# Nanobody substitutions against a single-stranded DNA-binding protein

The target is a single-stranded DNA-binding protein from Rhodocyclales.

Target sequence: MSAVQPIPSQSPQTTIKPGQVLVVGRCVSAKRQGQLYVHLIVMPAPDPYSSPATVEVLAKTRQADSEQDVRLLCRLGGYRRSYKSVDRETGEVRNVQTADNKLFLLED

Starting nanobody, numbered sequentially along the chain: EVQLVESGGGLVQPGGSLRLSCTASGMISSKPEMGWYRQAPGNQRELAATIAYVGLTTYADSVKGRFTISRDKNTVYLQMNSLKPEDTAVYYCHLNLNWVRLSSPQYWGQGTQVTVSS

Modelled complex:
Amino acid sequence: MSAVQPIPSQSPQTTIKPGQVLVVGRCVSAKRQGQLYVHLIVMPAPDPYSSPATVEVLAKTRQADSEQDVRLLCRLGGYRRSYKSVDRETGEVRNVQTADNKLFLLED
Amino acid sequence: EVQLVESGGGLVQPGGSLRLSCTASGMISSKPEMGWYRQAPGNQRELAATIAYVGLTTYADSVKGRFTISRDKNTVYLQMNSLKPEDTAVYYCHLNLNWVRLSSPQYWGQGTQVTVSS
């Protein structure tokens, strides 16, 4: 029997928990960075007037080769950063907070 | 080469319950998706429920809230509650060998009959 095409004939519903992101797209590259693999995944554009999004997915093992289409269930993680910013005209110092967002593959 | 062995079908009255199970054996990857499709006479085979190795589940609207899929290693279970006559069908166990890849080998069981009738 040939492979069965995914058929959405019955309005199936996929459940994603809070803080999870399902990344569906084409792998552009997968490169080792320290103890992790960084996968660049190009996701389809949401409409004809937008560019496709590219995201990094971090995993302990290589999940795909270049040009493979994949589904990766990730958690949105990362950490908060802060740094000082000085207004060059006034000398005023402000503490700026930002987020360093990461997508981590959910592992068994 | 993968083999799927289904069990748990049968005849049940409306409102009743059944629990299907399916065990996969052979060359199983660490990242499968398993599930159940069903086919009533005269209809095309349709998805009922799937579960990916990470625990992500998918249900057809017609069974949501009544069916629960679960997995223990290479065995998948479908708990079917509040059964209706329209649930009558042959239920096929399905294995997608590598859920991560959109193009990956698919395997099917031989099917188990579920009949919901007075």
């Amino acid at each position: 029997m040939s492979a069965v095409q995914p058929i959405p004939s019955q309005s199936p519903q996929t459940t994603i928990k809070p803080g999870q992101v399902l990344v569906v797209g084409r792998c552009v590259s997968a490169k080792r960075q320290g103890q992790l693999y960084v996968h660049l995944i190009v996701m389809p554009a949401p409409d004809p007037y937008s560019s496709p999004a590219t995201v990094e997915v971090l995993a302990k093992t290589r999940q795909a080769d270049s040009e493979q289409d994949v589904r990766l269930l990730c958690r949105l993680g990362g950490y908060r950063r802060s740094y000082k910013s000085v207004d060059r005209e006034t000398g005023e110092v402000r503490n700026v907070q930002t987020a360093d967002n990461k997508l981590f593959l959910l592992e068994d | 080469e993968v083999q799927l062995v289904e069990s748990g079908g049968g005849l049940v009255q409306p409102g009743g319950s059944l629990r299907l199970s399916c065990t996969a054996s052979g060359m199983i990857s660490s990242k499968p998706e398993m599930g159940w499709y069903r086919q009533a006479p005269g209809n095309q085979r349709e998805l009922a429920a799937t579960i990916a190795y990470v625990g992500l589940t998918t249900y057809a609207d017609s069974v949501k809230g009544r069916f629960t899929i679960s997995r223990d290693k290479n065995t998948v279970y479908l708990q079917m509650n509040s059964l209706k006559p329209e649930d009558t069908a042959v239920y096929y166990c399905h294995l997608n060998l590598n859920w991560v890849r959109l193009s990956s080998p698919q395997y099917w069981g031989q099917g188990t009959q579920v009949t919901v009738s007075s």

All structures and outcomes here are computed, and none has been checked by experiment.

Trial 1. L102A, in the nanobody's CDR3, leaves predicted affinity about the same. Neither the starting design nor this variant docks reliably, so there are no contacts to show what the shorter side chain changes. The starting design remains the parent, the design on which the next substitutions are made.

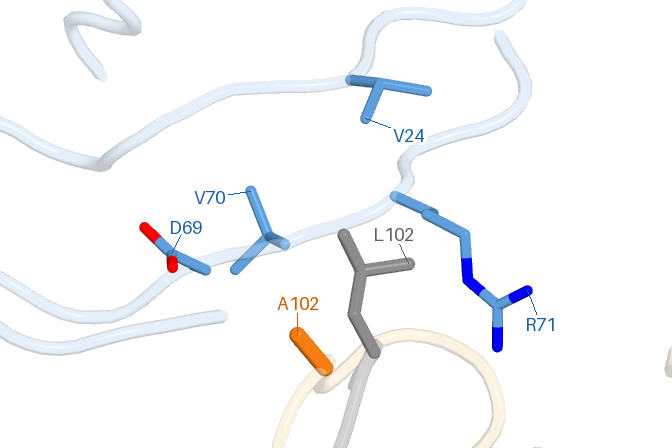
L102A near target V24, D69, V70 and R71, with the old side chain gray, the new one orange and target residues blue. The close-ups each come from a single predicted structure, whose polar contacts are dashed; some don't hold up in repeat predictions, and the text doesn't count them.

Trial 2. With S30N/L56N/Y59I, spanning CDR1 and CDR2, predicted affinity is lower. Two positions gain an amide, and an aromatic ring becomes a branched aliphatic group. The placement on the target is still uncertain, leaving the drop unexplained, and the parent is kept.

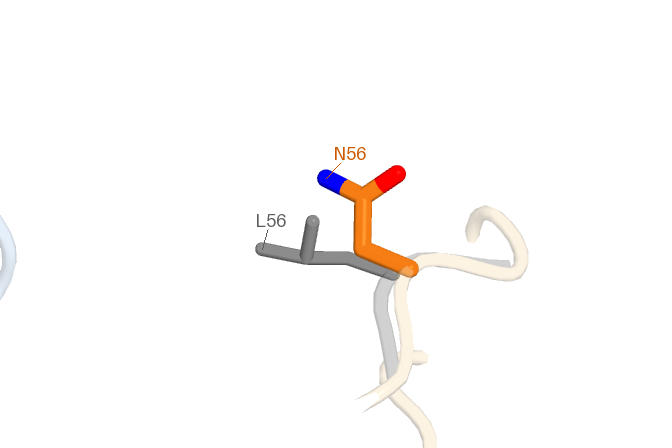
L56N, with no target residue close enough to be drawn.

Trial 3. V54N/L56V/L102S is expected to be a weaker binder. It shortens position 56 and puts polar groups at 54 in CDR2 and 102 in CDR3. Losing hydrophobic surface might matter, but there is no dependable model of the complex to confirm it. None of the three is retained.

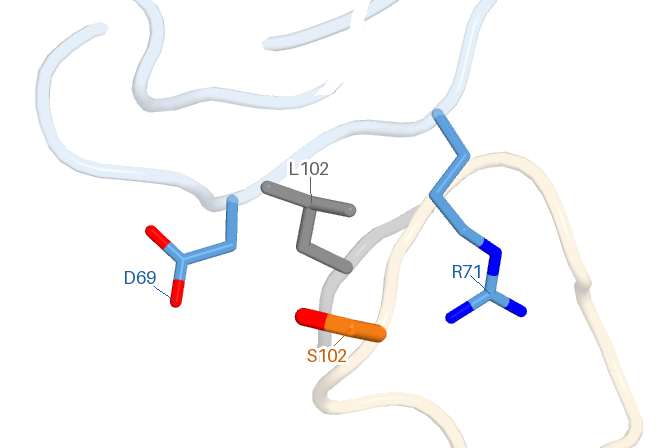
L102S with target D69 and R71.

Trial 4. Y59T/L102F, which removes a ring from CDR2 and adds one to CDR3, lowers predicted affinity. Again no convincing binding mode appears, and the two effects cannot be separated. The parent is unchanged.

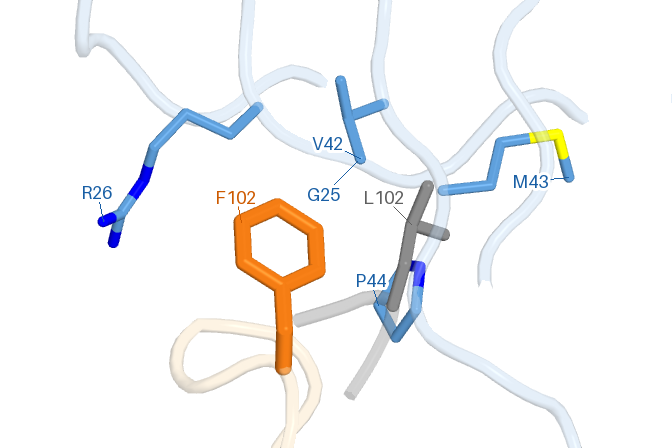
L102F with target G25, R26, V42, M43 and P44.

Trial 5. T57I/W99F is expected to be a stronger binder and becomes the parent. The nanobody now has a well-defined position on the target. In CDR2, I57 forms a main-chain hydrogen bond with the backbone of target T15. In CDR3, F99 lies against target R71, in a strand, and bonds to it through the backbone. Phenylalanine may fit beside the arginine better than the larger tryptophan, and isoleucine favors an extended backbone, but either substitution could be responsible.

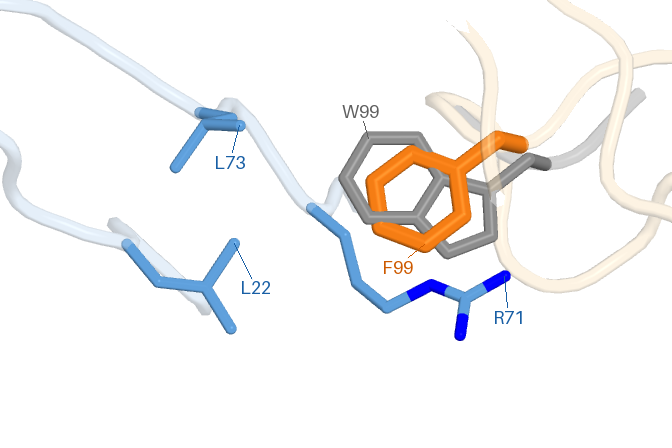
W99F with target L22, R71 and L73.

Trial 6. R101L, in CDR3, raises predicted affinity and is carried forward. The arginine hydrogen-bonded to target Q68 and the backbone of Q63, and also rested against Q68. Leucine gives up both bonds, keeps the packing on Q68 and adds target A64. This single substitution suggests that nonpolar contact is worth more here than hydrogen bonds from a flexible, charged side chain that is costly to strip of water.

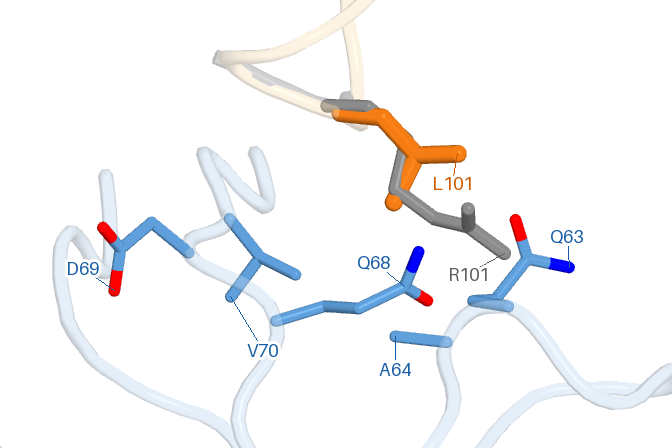
R101L with target Q63, A64, Q68, D69 and V70.

Trial 7. For S30K/F99L, predicted affinity is much lower, and the pair is dropped. The variant no longer docks reliably. In the parent, S30 of CDR1 only grazes target D108, whereas F99 sits against R71. Losing the flat ring is the likelier cause, although the new lysine may contribute.

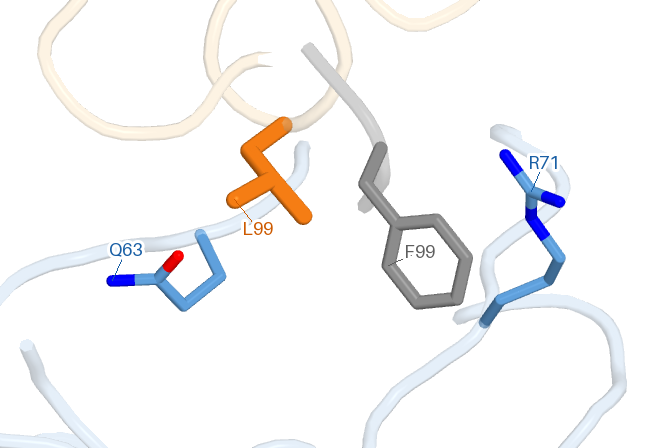
F99L with target Q63 and R71.

Trial 8. Y53L/V100T is expected to bind more weakly, so the parent stays. In CDR2, Y53 hydrogen-bonded to the backbone of target L106 and lay against D108; leucine loses the bond and hardly reaches D108. In CDR3, T100 keeps valine's main-chain bond with target R71 but not its packing on L72. Elsewhere, nanobody K31 trades a salt bridge with target E107 for a hydrogen bond to Q63, V54 gains target L73, and L101 loses A64. Reduced packing at both substituted sites may explain the decline.

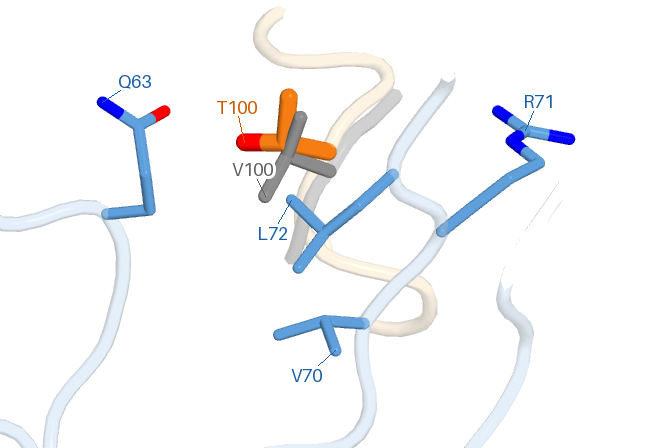
V100T with target Q63, V70, R71 and L72.

Trial 9. L56H/I57Y, a pair of neighbors in CDR2, gives lower predicted affinity and is not kept. H56 preserves leucine's contact with target L73 and adds both packing and a hydrogen bond at T15. Y57 retains the backbone bond to T15 while lying against Q13 and T15. These added contacts do not explain the result, though a polar imidazole may be a poor partner for L73.

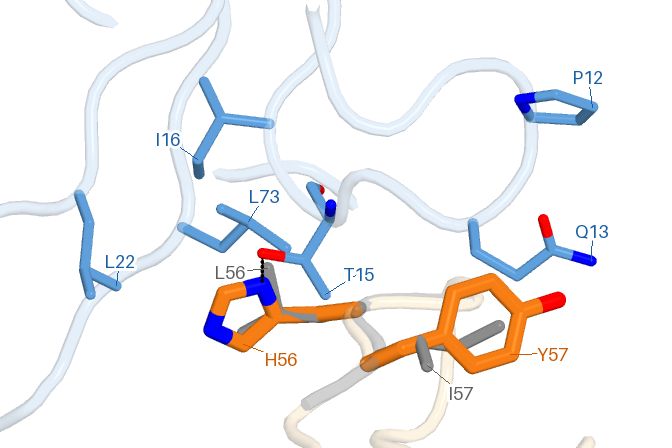
L56H/I57Y with target P12, Q13, T15, I16, L22 and L73.

Trial 10. L56V/F99W is expected to be a much weaker binder and is discarded. Leucine packed against target L73, but the shorter valine only brushes T14, T15 and L73. W99 keeps the interactions with target R71 and extends to L73. The whole nanobody shifts, with K31 losing its salt bridge to target E107 and Y53 losing hold of L106 and D108. A smaller residue at 56 and a larger one at 99 may together unseat it.

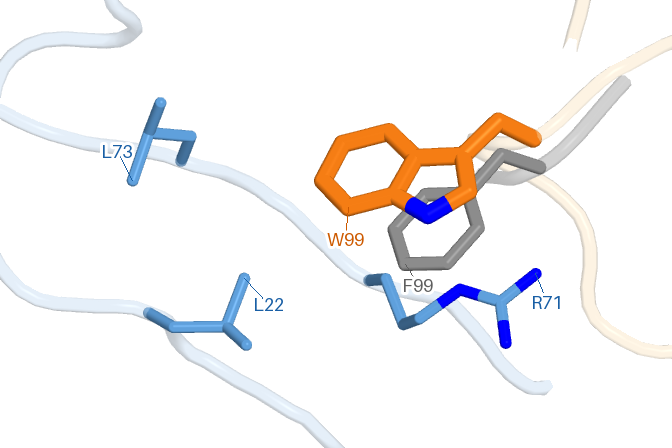
F99W with target L22, R71 and L73.

Trial 11. With K31S/L56Y, predicted affinity falls sharply, and the parent stands. No reliable complex is modelled. Serine in CDR1 cannot reproduce lysine's salt bridge with target E107, and tyrosine may be too bulky where leucine met target L73. Either could account for the loss.

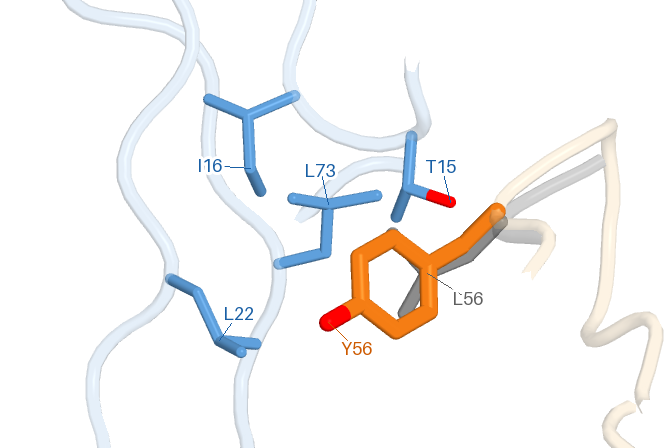
L56Y with target T15, I16, L22 and L73.

Trial 12. K31L/Y53K/L102F, one substitution in each CDR, is expected to bind far more weakly and is set aside. The docking becomes uncertain. The variant removes the charge that paired with target E107 and the tyrosine that engaged L106 and D108. It also enlarges L102, which bonded to the backbone of target D69 and lay across D69, V70 and R71. With three contact sites altered, no single cause can be picked out.

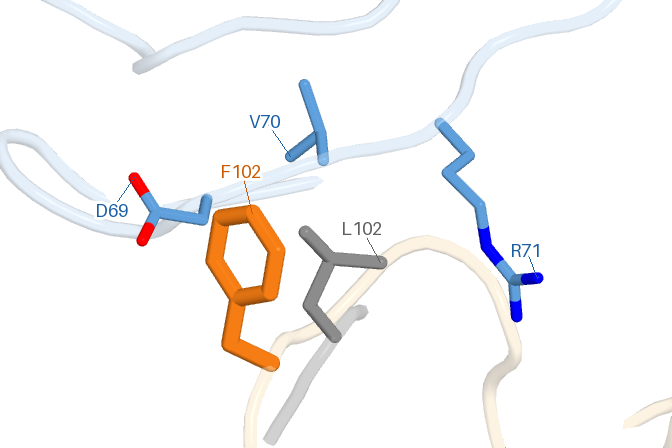
L102F with target D69, V70 and R71.

Trial 13. Predicted affinity is higher for V54I/L97Q/L101I, which becomes the parent. In CDR2, V54 touched target L106 and D108, and isoleucine's extra carbon extends this to L73 and E107. In CDR3, I101 keeps leucine's contacts with target A64 and Q68, while position 97 has no consistent contact before or after. Nanobody L56 also gains target L22. The gain comes even though Y53 loses its bond to target L106 and K31 swaps the E107 salt bridge for a hydrogen bond to Q63, so neither old interaction seems essential. Broader hydrophobic packing is a plausible explanation, though no substitution is tested alone.

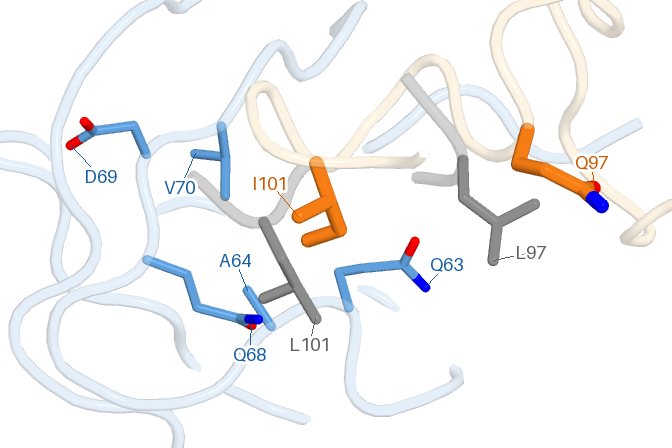
L101I and L97Q with target Q63, A64, Q68, D69 and V70.

Trial 14. T58Q/F99L/L102P makes predicted affinity far lower, and nothing is carried forward. The variant lacks a trustworthy binding mode. In the parent, T58 of CDR2 rests on target P12 and hydrogen-bonds to T14, a fit that the longer glutamine may not keep. Leucine again removes the ring beside target R71. Proline has no backbone NH and may disrupt the main-chain pairing of position 102 with target D69.

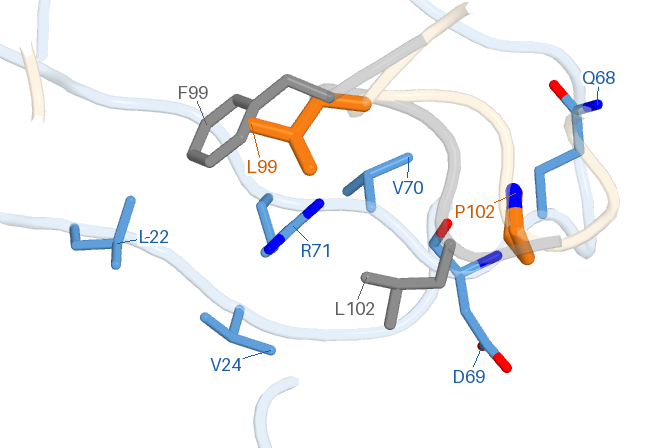
L102P and F99L with target L22, V24, Q68, D69, V70 and R71.

Trial 15. V100W/I101R, in CDR3, is expected to be a much weaker binder, leaving the parent in place. W100 keeps the main-chain bond with target R71 and the contact with L72, but exchanges V70 for L73 and L105. R101 regains its hydrogen bonds to target Q63 and Q68 and gives up A64, reversing the exchange favored in trial 6. Nanobody K31, I54 and D61 lose contacts with target Q63, E107 and S11, respectively. The arginine probably carries part of the cost, and the bulky tryptophan may displace neighboring loops.

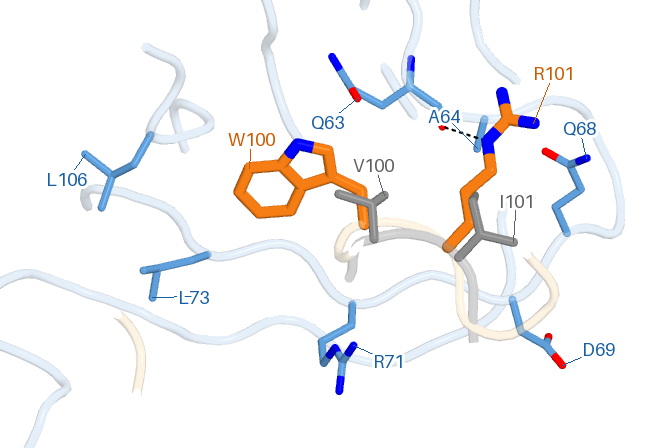
V100W/I101R with target Q63, A64, Q68, D69, R71, L73 and L106.

Trial 16. Y59T/V100N is expected to be a stronger binder and becomes the parent. In CDR2, T59 makes the same main-chain bond with target Q13 as tyrosine did. In CDR3, N100 keeps the backbone bond with target R71 and the packing on L72, and trades contact with V70 for a hydrogen bond to Q63. Nearby, nanobody T58 now packs against target T14 instead of bonding to it, L56 loses T14, and D61 loses S11. Asparagine may help by reaching Q63 without giving up L72, which threonine did not manage in trial 8. The role of Y59T cannot be separated out.

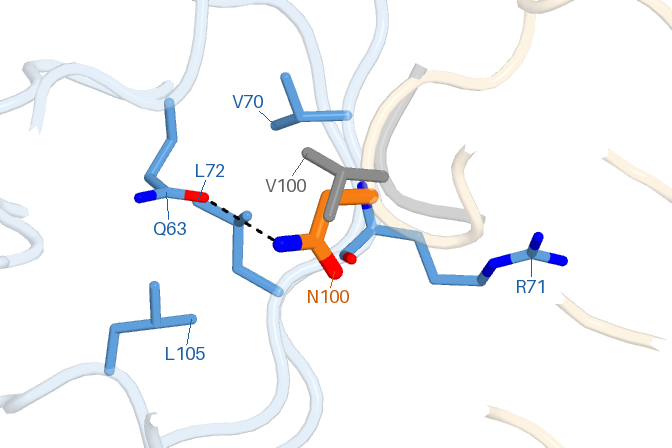
V100N with target Q63, V70, R71, L72 and L105.

Trial 17. E33D, at the end of CDR1, sharply lowers predicted affinity and is not adopted. E33 forms a salt bridge with target R71, and with aspartate the nanobody no longer settles into a reliable position. The charge is the same but the side chain is one carbon shorter, suggesting that the bridge depends on glutamate's reach.

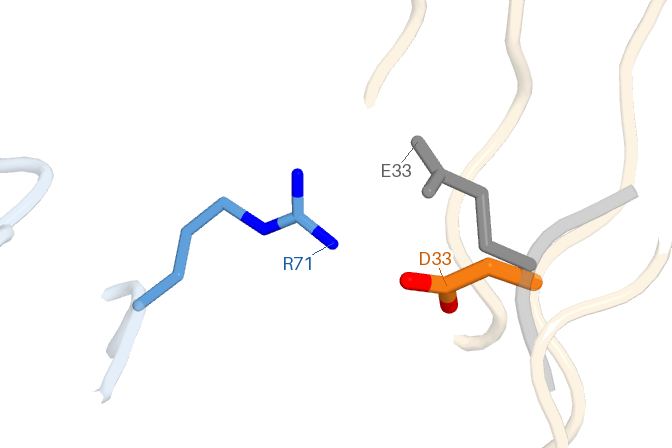
E33D with target R71.

Trial 18. K31L/F99D is expected to bind much more weakly, and the parent is retained. No dependable complex is found. Leucine cannot make lysine's hydrogen bond to target Q63, and aspartate removes the ring that lay against target L22 and R71. Although aspartate could in principle pair with R71, that residue already has nanobody E33 as a partner, and a charge would suit L22 poorly. Both substitutions may contribute.

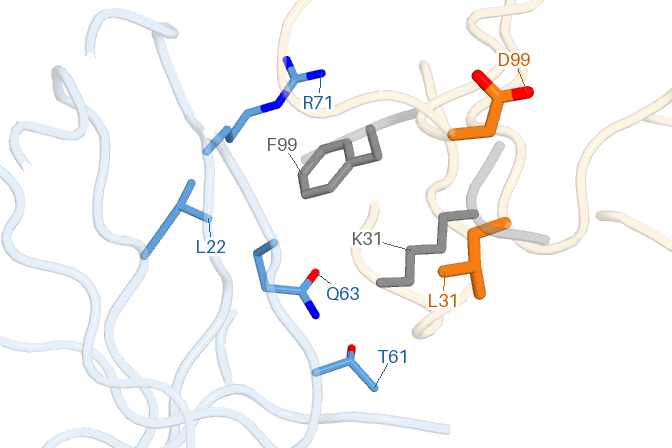
K31L/F99D with target L22, T61, Q63 and R71.

The best design overall comes from trial 16 and carries V54I/T57I/Y59T/L97Q/W99F/V100N/I101, the last reached through R101L and then L101I. Its predicted affinity is far higher than that of the starting design, and its interface is modelled with confidence.

Final nanobody: EVQLVESGGGLVQPGGSLRLSCTASGMISSKPEMGWYRQAPGNQRELAATIAYIGLITTADSVKGRFTISRDKNTVYLQMNSLKPEDTAVYYCHLNQNFNILSSPQYWGQGTQVTVSS

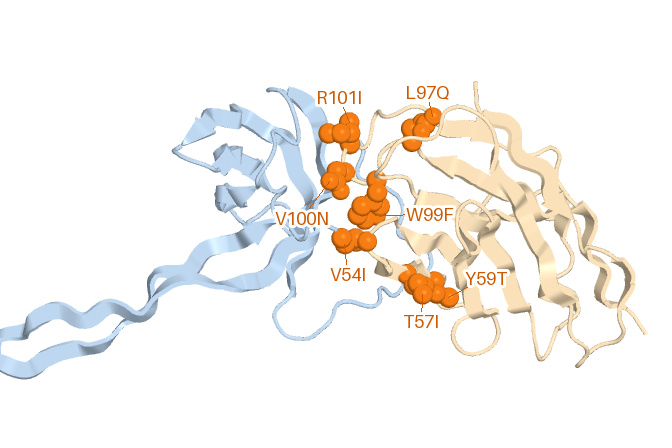
The final complex, with the target pale blue, the nanobody pale orange and side chains that differ from the start as orange spheres.

Against this target, the predictions favor a nanobody that makes main-chain hydrogen bonds in two places. CDR3 residues 100 and 102 pair with R71 and D69 in a target strand, and CDR2 residues 57 and 59 pair with T15 and Q13 in a target loop. Target R71 is central, taking a salt bridge from glutamate at nanobody position 33 and packing from phenylalanine at 99.

Around these anchors, the models prefer medium-sized aliphatic side chains: I54 and L56 over target L73 and its neighbors, isoleucine or leucine at 101 against target A64 and Q68, and L102 along target D69 to R71. Nanobody K31 and N100 supply hydrogen bonds to target Q63, while T58 and framework residues L47 and K64 cover the target's P12 to T14 stretch.

The clearest things to avoid are aspartate at 33 and arginine at 101. Replacing K31, L56 or F99, or putting a large ring at 100 or a ring or proline at 102, also goes with lower predicted affinity, though only in combination with other substitutions. Extra hydrogen bonds or contacts do not by themselves make a design better in these predictions.